The target, a JAB domain-containing protein from Arenimonas malthae: MPGVRALIGHLPRSLGRVLFEPRITAVVDTHRQVTATAPEAGGILLGFRRPPHLHVADLTEPLPTDERTRMWFHRNQNGHAQAALRHWERTNRTGDYLGEWHTHPEDWPNPSGKDLREWRMLLLEQRRPLVFLIVGIKGRWVGVGSGSAIAPIECVEVD
The starting binder, a 63-residue minibinder: MIKIEDLSEDSLEDIVDLLQENPNMKKAIAAYFGISPEDVKKIFRLYEDSGGDFKNLYIKVKK

A model of the two together, with the target as the first chain:
């Protein structure tokens, strides 16, 4: 598919990599806040843990029950949790929750202090590495969290 | 670049499965596992030559 590329990043202090399938980037990019009133979008990232690698194969998108403003996205747990359960069932109980994504209204996003605090809480609850994706108007920010540490990772697009 | 004989059995199976599910992702699969696209093709050919049997694939990869 022309213009649809996978995204691959290197996990810090590891031989592992993260793969985002082309569908993931294609979908999240449609949510870029390109108009003055576009609300923040977000969802969860789903896929597989293939040690030492992570593989993002699916995602959720905003649901009607989610709370959204131009500057804020709050995910309703029920709908997204049911989507995670369906993914797990569909993948013969091998799929997993891998993290979350959301949009920022600026061109070249970086996580806010609020983002980092919320992600640290997720890492404490999940006790496993998580991947975080922020989609701006022009660029994306990708990071990985493990334990109490969250670090950006450089990603490349691959055909 | 990792040599295919150094890939774990799990990685070999994952490569085969990912390529079957995503035939157009050979380059991405190669980059993800740290091998060449030619090696992805070679692994898949060996899998087919093995009759779709991962045990035989492992043997053929080791030569």
């Amino acid at each position: 598919m022309p213009g649809v590329r996978a995204l691959i990043g290197h996990l810090p202090r590891s031989l592992g990599r993260v793969l985002f399938e082309p569908r993931i980037t294609a979908v999240v990019d449609t949510h870029r806040q390109v108009t003055a009133t576009a609300p923040e979008a977000g969802g969860i990232l789903l896929g597989f843990r293939r040690p030492p690698h992570l593989h993002v194969a699916d995602l959720t998108e905003p649901l009607p029950t989610d709370e959204r403003t131009r500057m804020w996205f709050h995910r309703n747990q029920n709908g997204h949790a049911q989507a995670a359960l369906r993914h797990w069932e569909r993948t013969n109980r091998t799929g997993d929750y891998l993290g979350e994504w959301h949009t920022h209204p600026e061109d070249w996003p970086n996580p806010s202090g609020k983002d980092l605090r919320e992600w640290r809480m997720l890492l404490l609850e999940q006790r496993r590495p998580l991947v975080f994706l922020i989609v701006g108007i022009k660029g994306r920010w990708v990071g990985v969290g493990s334990g109490s540490a969250i670090a950006p990772i450089e990603c490349v697009e691959v055909d | 670049m990792i040599k295919i004989e150094d890939l774990s059995e799990d990685s070999l199976e994952d490569i085969v499965d990912l390529l079957q599910e995503n035939p157009n992702m050979k380059k991405a699969i190669a980059a993800y596992f740290g091998i060449s696209p030619e090696d992805v093709k070679k692994i898949f050919r060996l899998y087919e030559d093995s009759g779709g049997d991962f045990k035989n694939l492992y043997i053929k990869v080791k030569k």

Everything said here about binding, structures and contacts included, comes from computation; none of it has been measured at the bench.

The binder sits against a patch of target strand and loop. In the starting model, binder Asp14, on the first helix, packs on target Arg50 and forms a salt bridge with it. Met25, in the loop before the second helix, covers target Leu19 and Pro22. The second helix does much of the remaining work. Its Ala28 lies on target Val158, and the backbone of Ala31 hydrogen-bonds to target Arg17. Tyr32 spreads over target Arg17, Val18, Leu19, His53, Leu54 and His55, with a side-chain hydrogen bond to the backbone of Leu54. Phe33 rests on target His53. The surface is therefore mixed: greasy residues, two histidines, and arginines at positions 17 and 50.

## Trial 1: Ala28His + Lys60Leu

The first mutant carries two swaps in the starting design. Ala28, on the second helix, packs its small side chain on target Val158. Lys60, on the last helix, has no lasting contact with the target. Ala28His + Lys60Leu is expected to weaken binding, and by a large margin, so the template stays as it is. The model finds no reliable placement for the mutant, which leaves no new contacts to read. Histidine is bulkier and more polar than alanine, which may suit the spot beside Val158 poorly, but the pair alone can't say which swap matters.

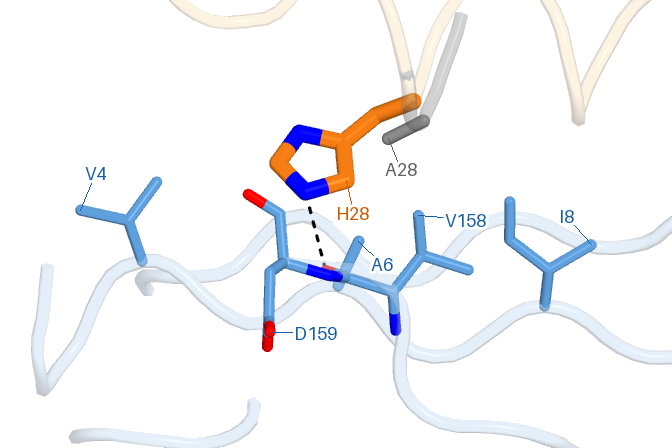
Close-up of Ala28His near target Val4, Ala6, Ile8, Val158 and Asp159, with the old side chain gray, the new one orange and the target's residues blue. In every panel, a dashed line is a polar contact in that particular model; a bond that most other predictions lack is treated as absent in the text.

## Trial 2: Ala28His

This mutant makes the histidine swap alone, again replacing the alanine that packs on target Val158. As for Ala28His, the binder is predicted to end up binding far worse, and the template is kept. Once more the mutant has no trustworthy pose. With Lys60 untouched, the histidine is enough by itself to bring the predicted loss, probably because a larger, polar ring replaces a small apolar side chain.

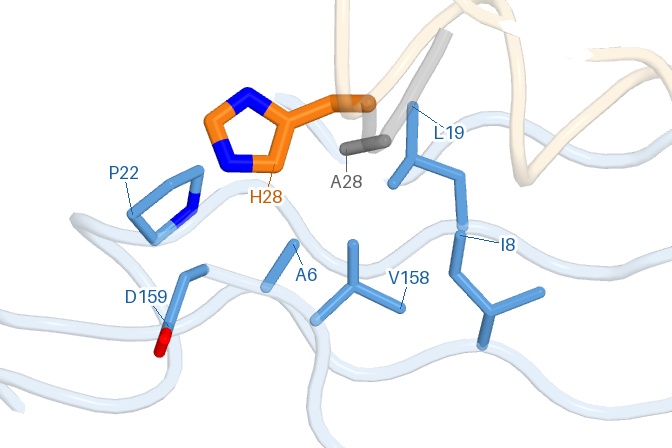
Close-up of Ala28His with target Ala6, Ile8, Leu19, Pro22, Val158 and Asp159.

## Trial 3: Leu18Ile

Position 18 is on the first helix, one turn along from Asp14. In the template, Leu18 only grazes target Arg50 and His55. Here's what Leu18Ile does to this binder: it raises the predicted affinity, and the mutant becomes the new template. Ile18 now packs properly on both Arg50 and His55. Elsewhere, Met25 gains packing on target Glu21, and the backbone of Tyr32 gains a hydrogen bond to target Arg17. Leucine and isoleucine are equally greasy and equal in size, so the likely difference is shape: the branch closer to the backbone seems to fill this spot better.

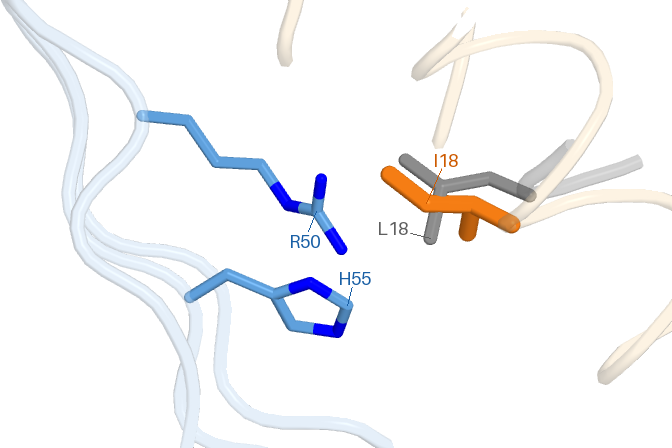
Close-up of Leu18Ile with target Arg50 and His55.

## Trial 4: Ala28His

The histidine swap returns, now alongside Ile18. In this template Ala28 makes only light contact with target Ala6, Ile8 and Val158. Let's talk about Ala28His: it is predicted to hurt binding to the target badly, and the template stands. The model again can't settle on a pose. The improved first helix doesn't rescue the swap, which fits the idea that a bulky polar ring is unwelcome among these apolar neighbors.

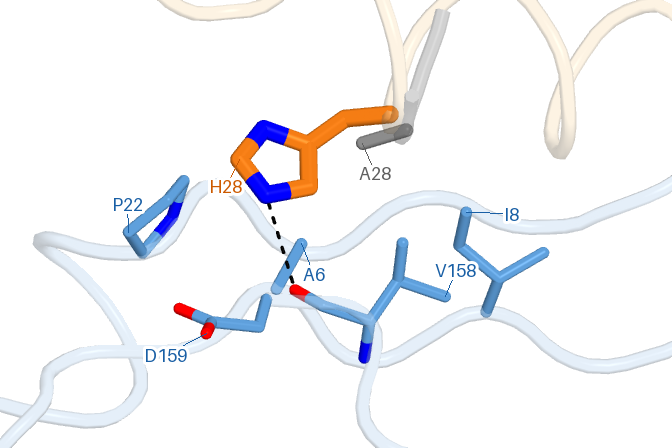
Close-up of Ala28His with target Ala6, Ile8, Pro22, Val158 and Asp159.

## Trial 5: Ile18Val + Ala31Asn

Two contact positions change together. Ile18 packs on target Arg50 and His55, while Ala31, on the second helix, offers its backbone to target Arg17 through a hydrogen bond. After Ile18Val + Ala31Asn, the predicted affinity for the target is much lower, and the template is unchanged. No dependable pose emerges. Valine is a little smaller than isoleucine, and asparagine brings a polar side chain to position 31; either could contribute, and this mutant doesn't separate them.

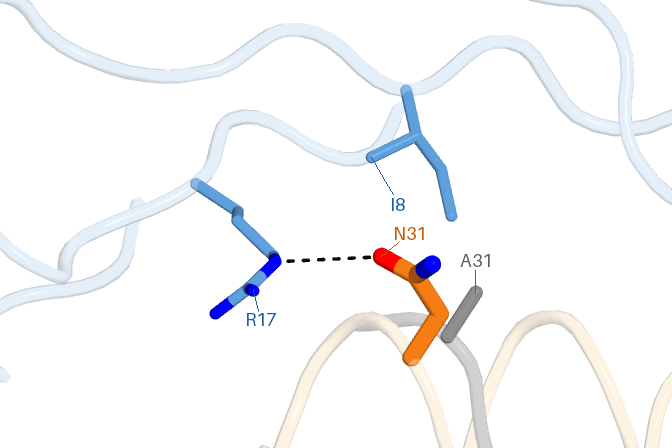
Close-up of Ala31Asn with target Ile8 and Arg17.

## Trial 6: Asp14Glu + Ala28Ile

Asp14 packs on target Arg50 and pairs with it in a salt bridge; Ala28 lightly touches target Ala6, Ile8 and Val158. Asp14Glu + Ala28Ile is expected to weaken binding substantially, so neither swap is carried forward. The mutant's placement is too uncertain to interpret. Glutamate keeps the negative charge on a longer side chain, and isoleucine stays apolar but is much larger than alanine. Size is thus a plausible problem at either position, with the blame unassigned.

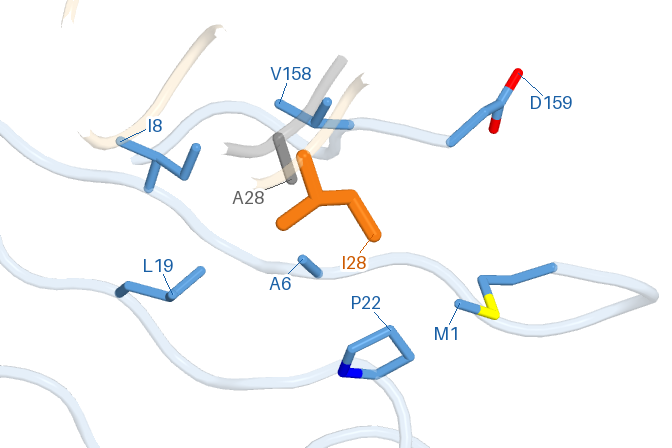
Close-up of Ala28Ile with target Met1, Ala6, Ile8, Leu19, Pro22, Val158 and Asp159.

## Trial 7: Ala31Gly

Here Ala31 loses its side chain altogether. The template's recorded contact at this position is a hydrogen bond from the backbone to target Arg17, which glycine could in principle still make. As for Ala31Gly, the binder is predicted to end up binding much worse, and the template remains. The modelled complex is not confident enough to show whether that hydrogen bond survives. Glycine makes helices more flexible, so a less stable second helix is one likely reason.

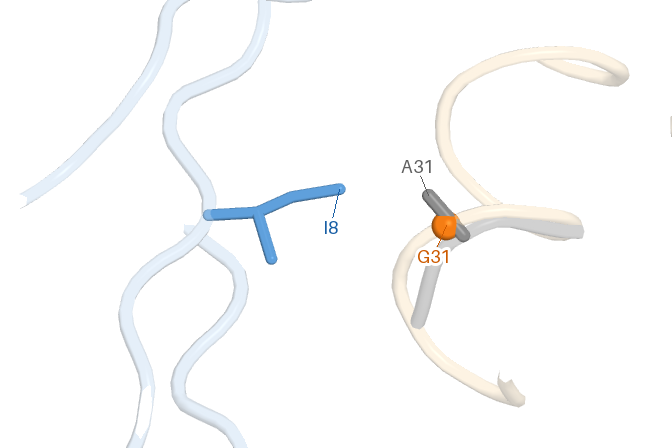
Close-up of Ala31Gly with target Ile8.

## Trial 8: Lys27Tyr

Lys27 is near the start of the second helix, where it lightly touches target Val158 and Asp159. Here's what Lys27Tyr does to this binder: it lowers the predicted affinity sharply, and the template is retained. There is no reliable pose from which to read tyrosine's contacts. The swap removes a positive charge near the negative Asp159 and adds a bulky ring, and either change may be costly.

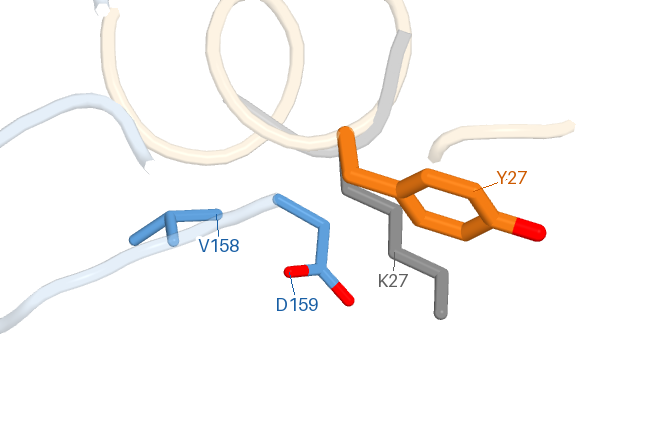
Close-up of Lys27Tyr with target Val158 and Asp159.

## Trial 9: Asn24Leu

Asn24 belongs to the loop between the first two helices and brushes against target Asp159. Let's talk about Asn24Leu: it is predicted to hurt binding to the target severely, and the template holds. Leu24 has no lasting contact with the target, so even the light touch on Asp159 is gone. A greasy side chain has little to offer a charged aspartate, though losing so slight a contact hardly accounts for so large a drop.

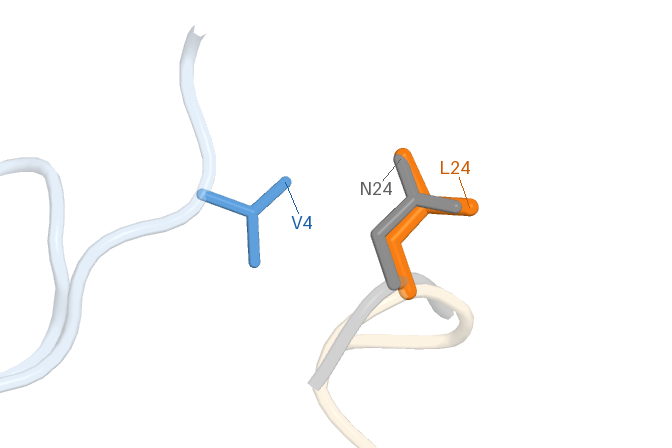
Close-up of Asn24Leu with target Val4.

## Trial 10: Ala28Ser + Lys42Ile

Ala28 has its light contacts with target Ala6, Ile8 and Val158, and Lys42, on the third helix, has no steady contact with the target. After Ala28Ser + Lys42Ile, the predicted affinity is far lower, and the template stays put. This time there are contacts to inspect. The Ser28 side chain hydrogen-bonds to the backbone of target Val158, Ile42 still has no steady target contact, and Met25 no longer packs on target Glu21. The new hydrogen bond plainly doesn't compensate, and the contacts don't explain the size of the loss or which swap causes it.

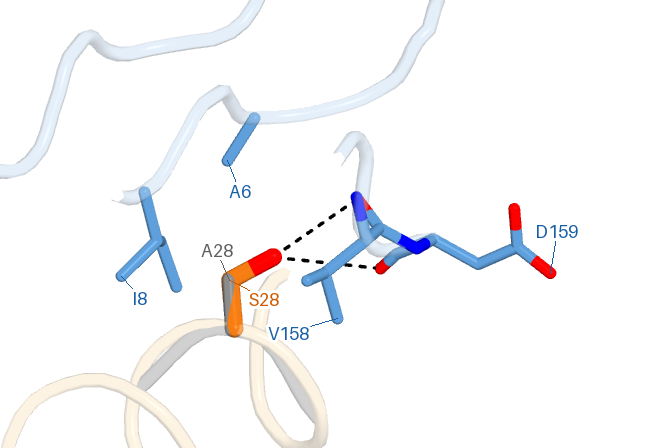
Close-up of Ala28Ser with target Ala6, Ile8, Val158 and Asp159.

## Trial 11: Asp14Glu + Ala28Ser

This mutant pairs the serine swap with a change to Asp14, the residue that packs on and salt-bridges target Arg50. Ala28 starts from the same light contacts with Ala6, Ile8 and Val158. Asp14Glu + Ala28Ser is expected to weaken binding greatly, and the template is not replaced. The model gives no firm pose. Serine is close to alanine in size but more polar, and glutamate is longer than aspartate; the two effects can't be told apart here.

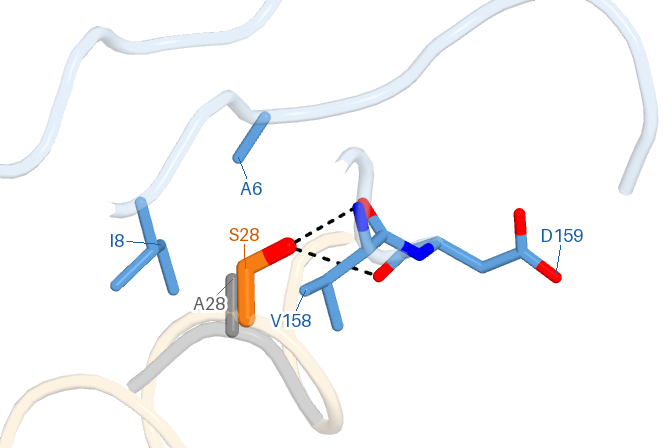
Close-up of Ala28Ser with target Ala6, Ile8, Val158 and Asp159.

## Trial 12: Tyr32Phe

Tyr32 is the broadest contact on the second helix. It packs on target Arg17, Val18, Leu19, His53 and Leu54, its backbone hydrogen-bonds to Arg17, and its side chain hydrogen-bonds to the backbone of Leu54. As for Tyr32Phe, the binder is predicted to end up binding better, and the mutant becomes the template. Phe32 gives up the hydrogen bond to Leu54 but keeps the backbone one to Arg17, retains all the packing and adds His55. A less polar side chain probably suits this largely apolar surface, and the lost hydroxyl seems to be no great sacrifice.

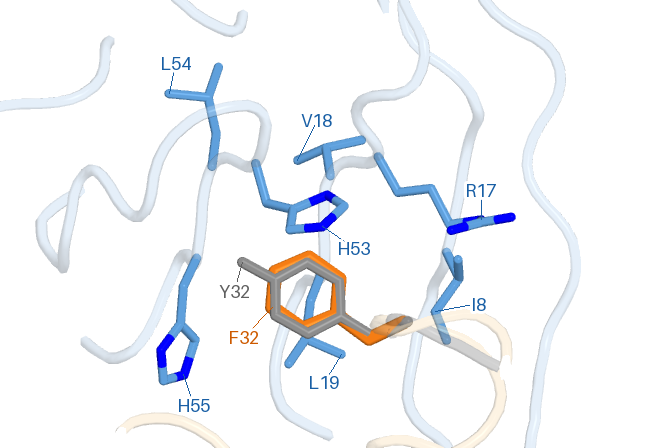
Close-up of Tyr32Phe with target Ile8, Arg17, Val18, Leu19, His53, Leu54 and His55.

## Trial 13: Ala31Val + Phe32Val

Two neighbors on the second helix both become valine. Ala31 contributes its backbone hydrogen bond to target Arg17; Phe32 has the wide packing just described and a backbone hydrogen bond to the same arginine. Here's what Ala31Val + Phe32Val does to this binder: it raises the predicted affinity, and both swaps are carried forward. Val31 now packs on target Ile8 and Val158 while keeping its backbone hydrogen bond. Val32 packs on Ile8, Leu19 and His53, a narrower footprint than phenylalanine's, and its backbone hydrogen bond is gone. The new apolar packing from position 31 may offset what position 32 gives up, but the swaps are tested only together.

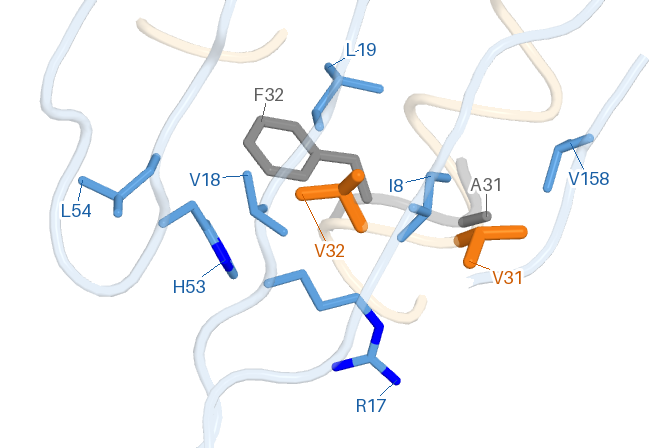
Close-up of Ala31Val + Phe32Val with target Ile8, Arg17, Val18, Leu19, His53, Leu54 and Val158.

## Trial 14: Phe33Val

Phe33, next along the helix, packs its ring on target His53. Let's talk about Phe33Val: it is predicted to hurt binding to the target, and the template is kept. Val33 has no steady contact with the target. The likely reason is size: valine is much smaller than phenylalanine and loses the aromatic face that rests on the histidine.

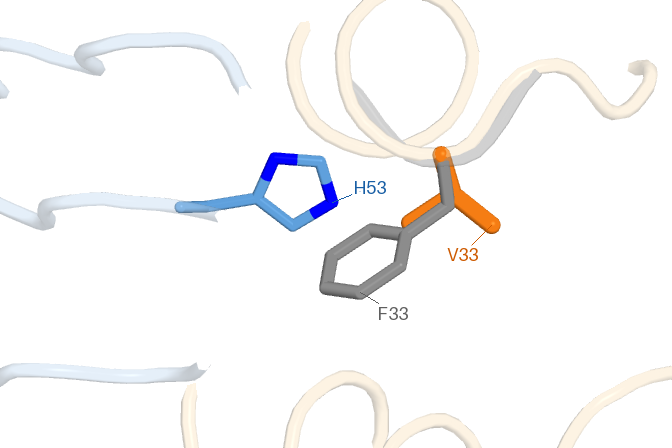
Close-up of Phe33Val with target His53.

## Trial 15: Ile35Val

Ile35 is in the loop after the second helix and makes no steady contact with the target. After Ile35Val, the predicted affinity is about the same, and the template carries on unchanged. Val35 doesn't touch the target steadily either. A small trim from one apolar residue to another, away from the interface, would be expected to matter little.

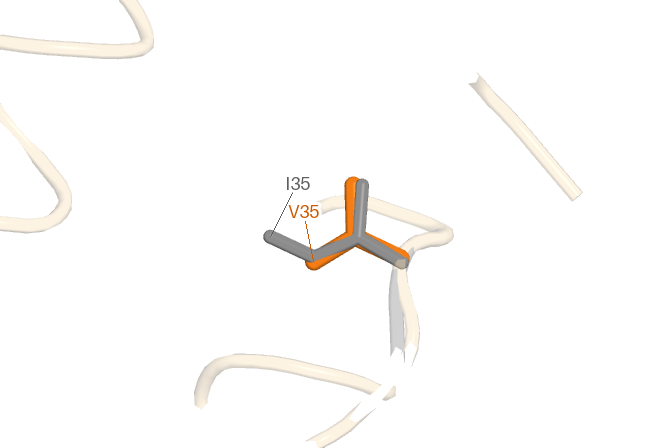
Close-up of Ile35Val, with no target residue close enough to be drawn.

## Trial 16: Asp17Asn + Val32Glu

Asp17, on the first helix, lightly touches target Arg50, and Val32 packs on target Ile8, Leu19 and His53. Asp17Asn + Val32Glu is expected to weaken binding by a wide margin, so the template survives. No confident placement is found. One swap removes a negative charge near an arginine, and the other puts a charge against apolar Ile8 and Leu19. Both are plausible liabilities, and their shares can't be separated.

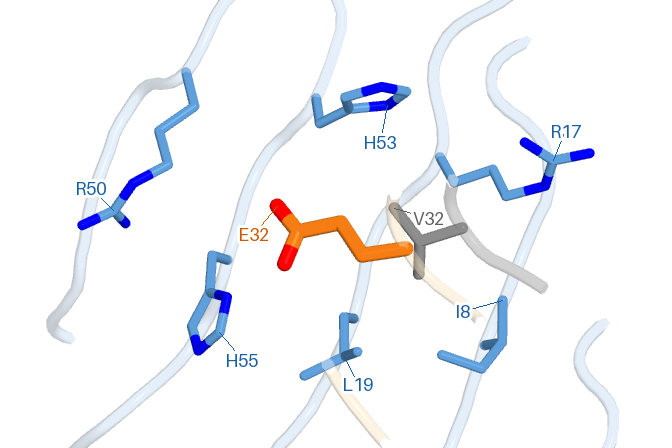
Close-up of Val32Glu with target Ile8, Arg17, Leu19, Arg50, His53 and His55.

## The design that emerges

The best design carries Leu18Ile, Ala31Val and Tyr32Val relative to the start, the last reached by way of phenylalanine. It is predicted to bind far better than the starting binder, with a confidently modelled interface: MIKIEDLSEDSLEDIVDILQENPNMKKAIAVVFGISPEDVKKIFRLYEDSGGDFKNLYIKVKK

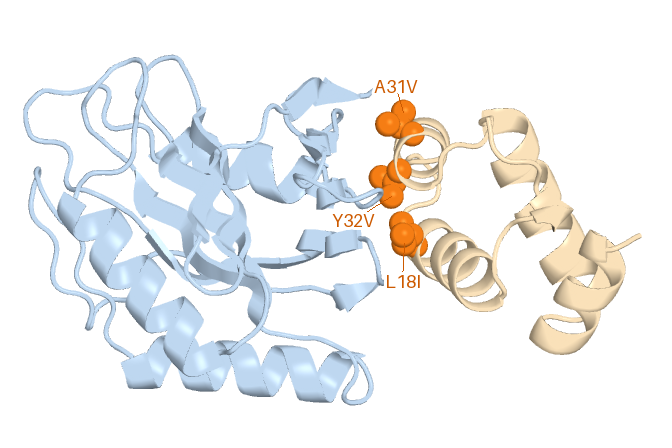
The whole final complex, with the target pale blue, the binder pale orange and the side chains that differ from the start shown as orange spheres.

## What this target wants from a binder

The predictions favor an apolar second helix against target Ile8, Leu19, His53 and Val158. Position 28 does best with alanine: histidine fails alone, while isoleucine and serine fail only in company, so the case against them is less certain. Position 31 favors a modest apolar side chain. Valine does well alongside the change at 32, glycine fails alone, and asparagine fails in a pair. Position 32 accepts phenylalanine over tyrosine, then valine in combination; glutamate looks risky but is never isolated. Position 33 favors phenylalanine for His53.

On the first helix, isoleucine at 18 is preferred to leucine against Arg50 and His55, with valine unresolved. Asp14 is worth keeping for its salt bridge to Arg50, although glutamate is tried only beside changes at 28. At the edge near Asp159, the predictions favor keeping Asn24 and Lys27, and go against leucine and tyrosine there. Position 35, away from the target, tolerates valine. Above all, avoid bulk or polarity beside Val158, and don't count on one added hydrogen bond to make up for a poor fit.